The target was a DUF4296 domain-containing protein from Candidatus Uhrbacteria.

Target sequence: MNKLILSLAAVSFLGAGCFSQPSDSITPEPIAAPPQEVPSATVPVMNSAAKTESLNLMLEVGQLLIDASTAGVDATQLSAWEEEGYVGSRAIRDEDYEAAVTAFTGLRAKLVAAIAAAQ

Starting nanobody, numbered sequentially along the chain: EVQLQASGGGLVQAGGSLRLSCAASGRIFDNYAMAWFRQAPGKEREFVTAISLSDGSTSYTDSVKGRFTISRDNAKNTVYLEMNSLKPEDTAVYYCATMPNYKYFTPSREEWYVYWGQGTQVTVSS

None of these binders was made or assayed; all structures and outcomes were computed.

Swapping in Lys103Leu + Tyr104Trp + Phe105Asp was predicted to make the nanobody a far weaker binder. In its CDR3 loop, Lys103 had rested against target Ile66 and Phe105 against target Leu65, while Tyr104 had no steady partner. The variant could not be placed reliably. A carboxylate beside leucine may have been costly, but the swaps were not separated. The starting design remained the current lead.

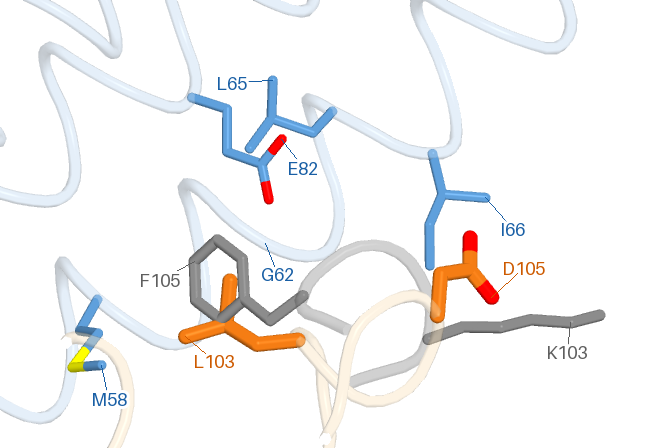
Phe105Asp + Lys103Leu on the earlier pose near target Leu65 and Ile66, with old side chains gray, new ones orange and target residues blue. In every panel, a dashed line is a polar contact in that particular model; a bond that most other predictions lack is treated as absent in the text.

In the Tyr102Val + Lys103Arg + Val114Ile variant, predicted recognition of the target was greatly improved, making it the current lead. Val102 kept the contact with target Gly62 and added Leu59, while Arg103 only grazed target Ile66. Ile114 met target Met58, Ser89 and Ile92 as valine had, perhaps filling that largely nonpolar site better with its extra carbon.

The pose also shifted. Binder Tyr104 gained packing against target Ile66 and a hydrogen bond to Glu82, while binder Phe105 left target Leu65 and binder Trp112 left target Met58 and Glu82. No single swap could take the credit.

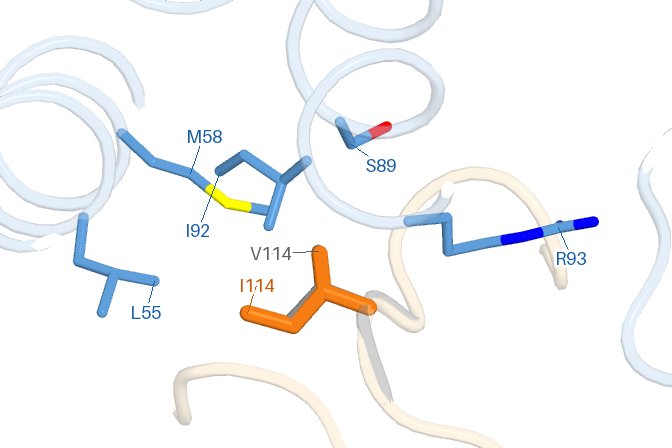
Val114Ile on the new pose, beside target Met58, Ser89 and Ile92.

Given Thr106Ser, the design was expected to surpass the current lead in binding, and it took over that role. The swap removed a methyl group and kept the hydroxyl. The pose shifted, but neither residue touched the target steadily, so the contacts did not explain the gain.

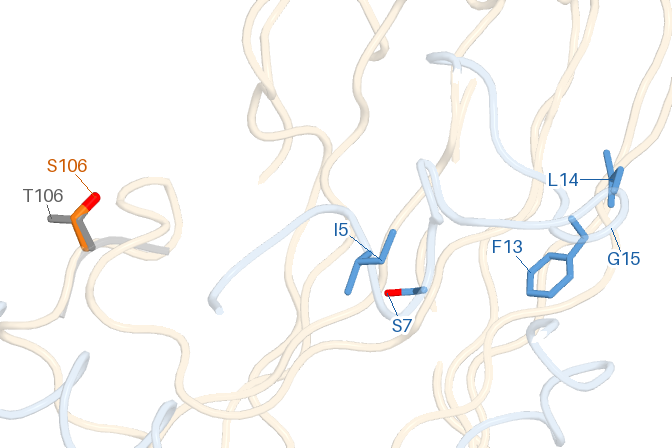
Thr106Ser with target Ile5, Ser7, Phe13 and Leu14.

Pro100Tyr + Ile114Tyr amounted to a large predicted loss for binding. Pro100 had lain against target Met58 and Leu59, and Ile114 against target Met58, Ser89 and Ile92. No dependable pose emerged. Two bulky rings may have crowded the helical surface around target Met58.

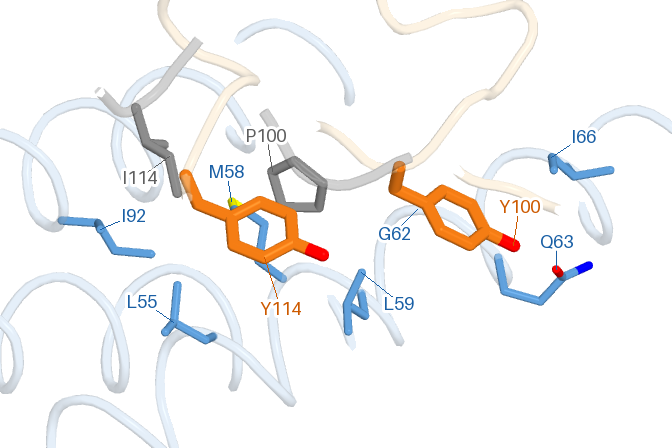
Pro100Tyr + Ile114Tyr near target Met58, Leu59 and Ile92.

With Tyr104Phe + Arg109Lys, the nanobody was modelled as a better binder and became the current lead. Phe104 retained tyrosine's packing against target Leu65, Ile66 and Glu82 but gave up the hydrogen bond to Glu82. Arg109 had packed against and hydrogen-bonded to target Tyr86, whereas Lys109 merely brushed Tyr86 and Glu82. Those hydrogen bonds thus appeared dispensable. A plain ring may have suited the aliphatic neighbors better, although either swap could have produced the gain.

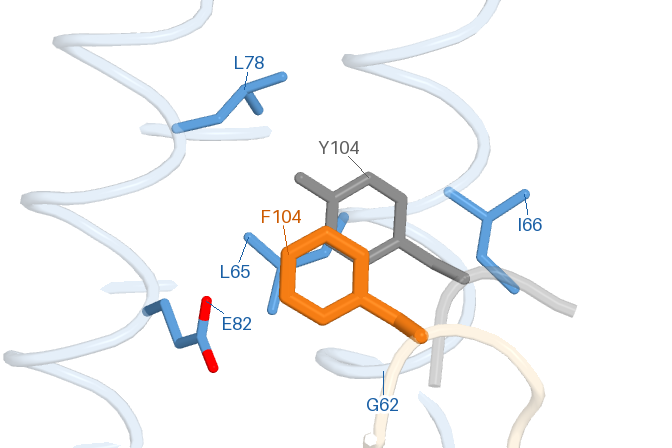
Tyr104Phe beside target Leu65, Ile66 and Glu82.

Introducing Tyr32Pro was predicted to leave the binder weaker. In CDR1, Tyr32 had lightly touched target Leu55, and proline made no lasting contact. As the pose shifted, binder Val102 lost target Leu59 and binder Arg103 lost target Ile66. New contacts, including a salt bridge from binder Glu1 to target Lys51, apparently did not compensate. Proline's constrained backbone may have disturbed the loops.

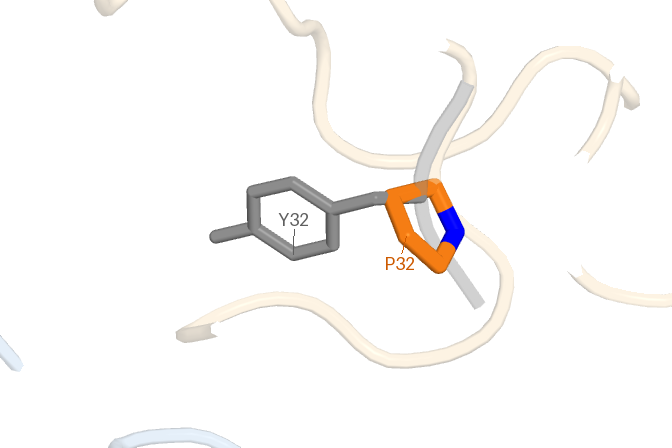
Tyr32Pro on the new pose, with no target residue near enough to draw.

In the Phe104Glu variant, computed recognition was far poorer than in the current lead. The ring had covered target Leu65, Ile66 and Glu82, and without it no reliable pose was found. Glutamate probably sacrificed nonpolar packing while bringing a negative charge toward target Glu82.

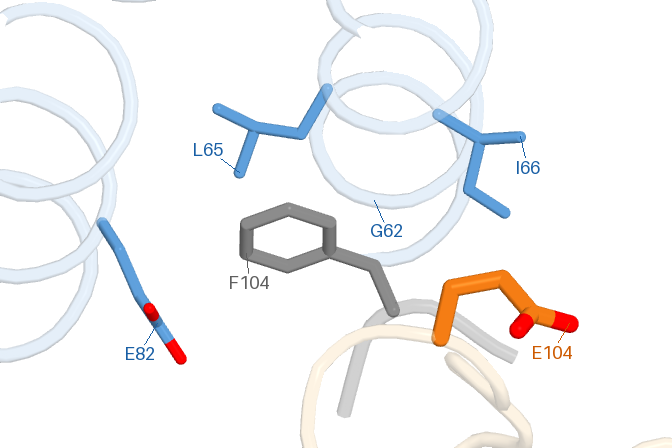
Phe104Glu near target Leu65, Ile66 and Glu82.

Given Val102Pro + Phe104Tyr + Lys109Arg, the design was expected to fall short of the current lead in binding. Pro102 lacked valine's contacts with target Leu59 and Gly62. Tyr104 moved onto those residues, keeping target Ile66 and hydrogen-bonding to Gln63 but leaving Leu65 and Glu82. Arg109 regained its hydrogen bond to target Tyr86, while binder Arg103 lost target Ile66. Because the design also undid an earlier favorable pair of swaps, proline alone could not be blamed.

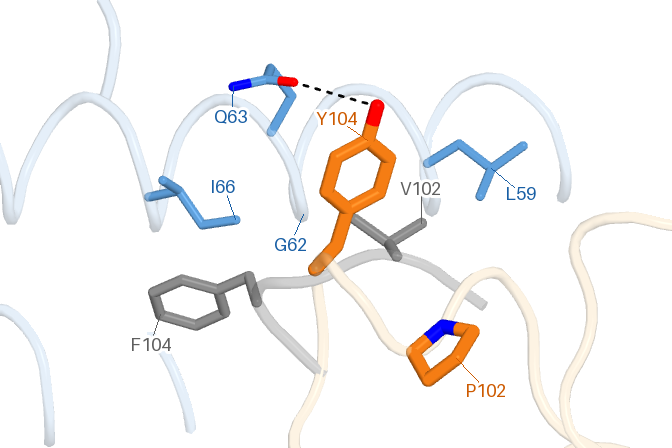
Val102Pro + Phe104Tyr on the new pose, near target Leu59, Gly62, Gln63 and Ile66.

Val102Phe + Phe104Thr came out as a large loss for predicted binding. The nanobody adopted a different pose, with Phe102 leaving target Leu59 and reaching across target Met58, Gly62, Leu65, Gly85, Tyr86 and the target's own Phe104. Binder Thr104 hydrogen-bonded to target Glu82 but lacked the former ring's packing. A ring at 102 seemingly could not substitute for one at 104.

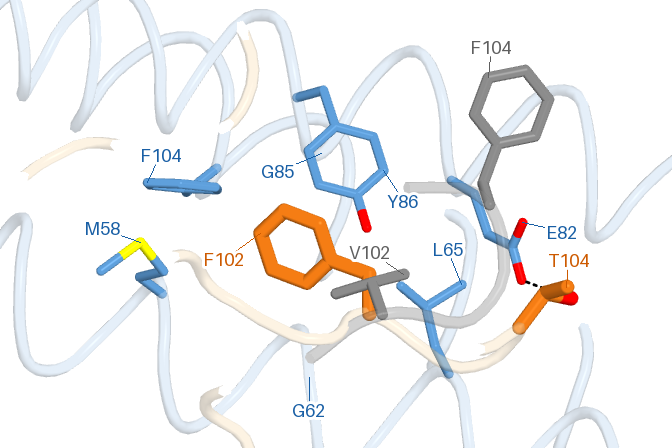
Val102Phe + Phe104Thr on the new pose, with target Met58, Leu65, Glu82 and Tyr86.

With Tyr115Arg, predicted binding was about on par with the current lead, which was retained. Tyr115 had skimmed target Lys51 and Leu55. Arginine hydrogen-bonded to target Tyr97 and the backbone of Ile92, and binder Glu1 gained a salt bridge to target Lys51 and a hydrogen bond to Tyr97. These polar links may only have repaid the cost of displacing water.

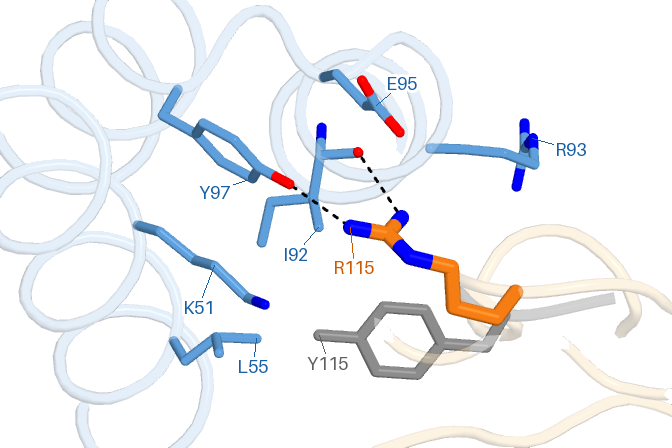
Tyr115Arg among target Lys51, Leu55, Ile92 and Tyr97.

Swapping in Ile114Trp was predicted to give a far weaker binder. Isoleucine had nestled among target Met58, Ser89 and Ile92, whereas the variant had no trustworthy pose. The indole was probably too large, consistent with the earlier design carrying tyrosine here.

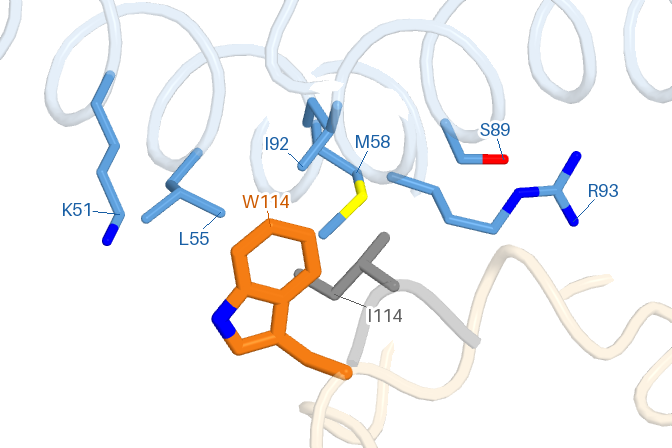
Ile114Trp near target Met58, Ser89 and Ile92.

In the Phe105Leu variant, modelled recognition was far poorer. In the current lead, Phe105 lay against target Met58 and Gly62. Leucine met target Leu65 instead, and binder Val102 lost target Leu59. Glycine leaves a shallow space on a helix, which a flat ring may have covered better than a branched chain.

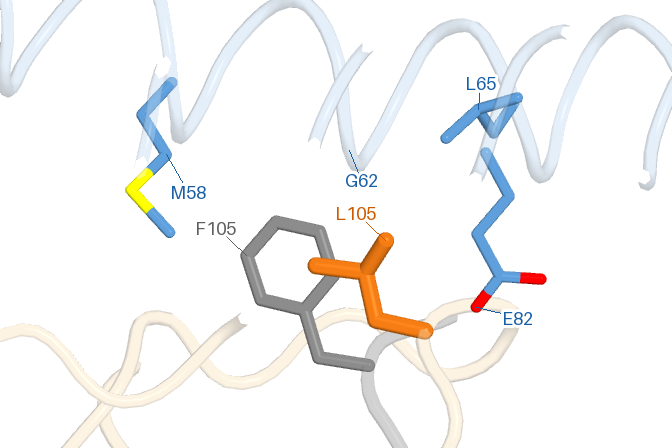
Phe105Leu beside target Met58, Gly62 and Leu65.

Given Arg103Leu + Phe105Ser, binding was expected to fall far short of the current lead. Leu103 touched target Gly62 rather than Ile66, and Ser105 kept none of the ring's packing against target Met58 and Gly62. Losing that ring was a plausible cause, although the swap at 103 may have contributed.

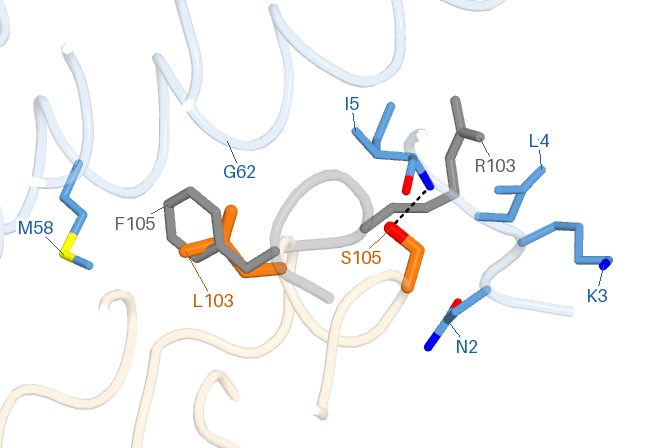
Arg103Leu + Phe105Ser on the new pose, with target residues including Met58 and Gly62.

Asn31Gly + Phe105Leu registered as a large loss for computed binding. Gly31 lacked asparagine's faint contact with target Leu59, and in a different pose Leu105 only grazed target Glu82, away from Met58 and Gly62. Since Phe105Leu had been very costly alone, the effect of glycine remained unclear.

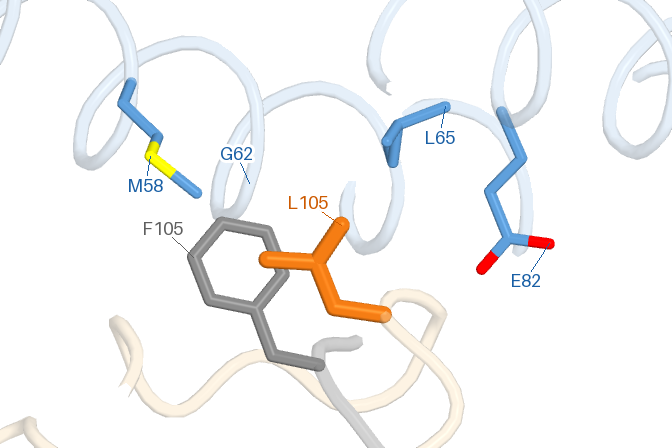
Phe105Leu with target Met58, Gly62, Leu65 and Glu82.

With Trp112Asp, the nanobody was predicted to be a far poorer binder. In the current lead, Trp112 spanned target Met58, Glu82, Gly85 and Tyr86 and hydrogen-bonded to Glu82. The variant yielded no reliable pose. Aspartate offered neither the broad surface nor the side-chain hydrogen bond donor, and probably repelled target Glu82.

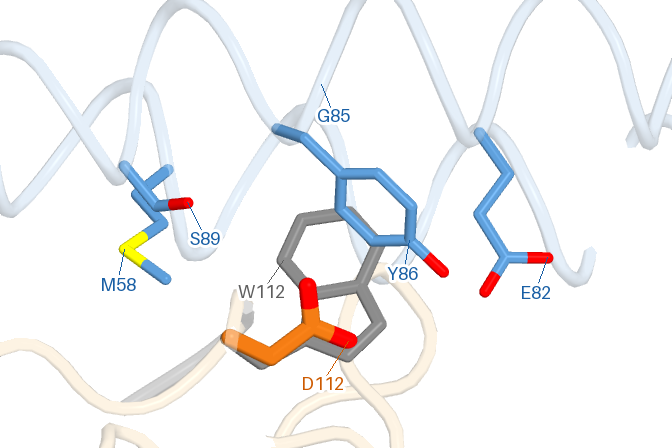
Trp112Asp on the earlier pose, near target Met58, Glu82, Gly85 and Tyr86.

Introducing Ile114Ala was expected to leave the binder far weaker. Its placement became uncertain, presumably because a methyl group could not fill the space isoleucine had occupied among target Met58, Ser89 and Ile92. Together with Ile114Trp, this suggested a site with narrow limits on size.

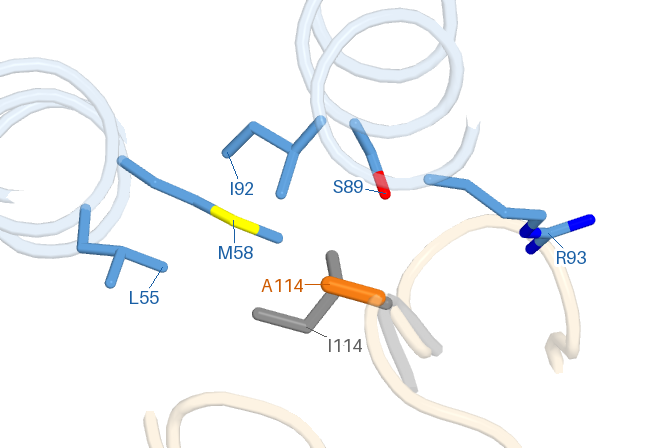
Ile114Ala near target Met58, Ser89 and Ile92.

The best design overall carried Tyr102Val + Lys103Arg + Tyr104Phe + Thr106Ser + Arg109Lys + Val114Ile. It had a confidently modelled interface and was predicted to bind far better than the starting nanobody.

Final sequence: EVQLQASGGGLVQAGGSLRLSCAASGRIFDNYAMAWFRQAPGKEREFVTAISLSDGSTSYTDSVKGRFTISRDNAKNTVYLEMNSLKPEDTAVYYCATMPNVRFFSPSKEEWYIYWGQGTQVTVSS

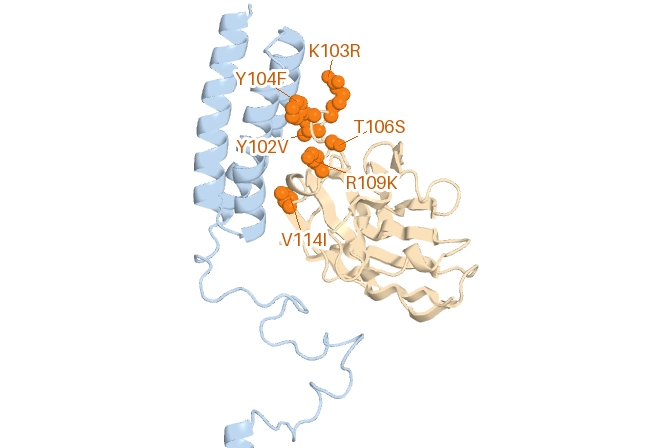
The final complex, with the target pale blue, the binder pale orange and side chains changed from the start as orange spheres.

The predictions favored a CDR3 that laid well-fitted nonpolar side chains across the target's helices. Aromatic rings suited binder position 104 (phenylalanine against target Leu65, Ile66 and Glu82), 105 (phenylalanine over target Met58 and Gly62) and 112 (tryptophan between target Met58 and Tyr86, hydrogen-bonded to Glu82). Position 114 called for a medium, branched chain such as isoleucine against target Met58, Ser89 and Ile92. Compact binder residues Pro100 and Val102 covered target Leu59, and binder Arg103 met target Ile66, though none was varied alone. Serine was preferred to threonine at binder position 106.

The predictions disfavored acidic swaps facing target Glu82, removal of the rings at 104, 105 or 112, much larger or smaller residues at 114, and proline at 32. Extra hydrogen bonds and salt bridges were no assurance of better predicted binding.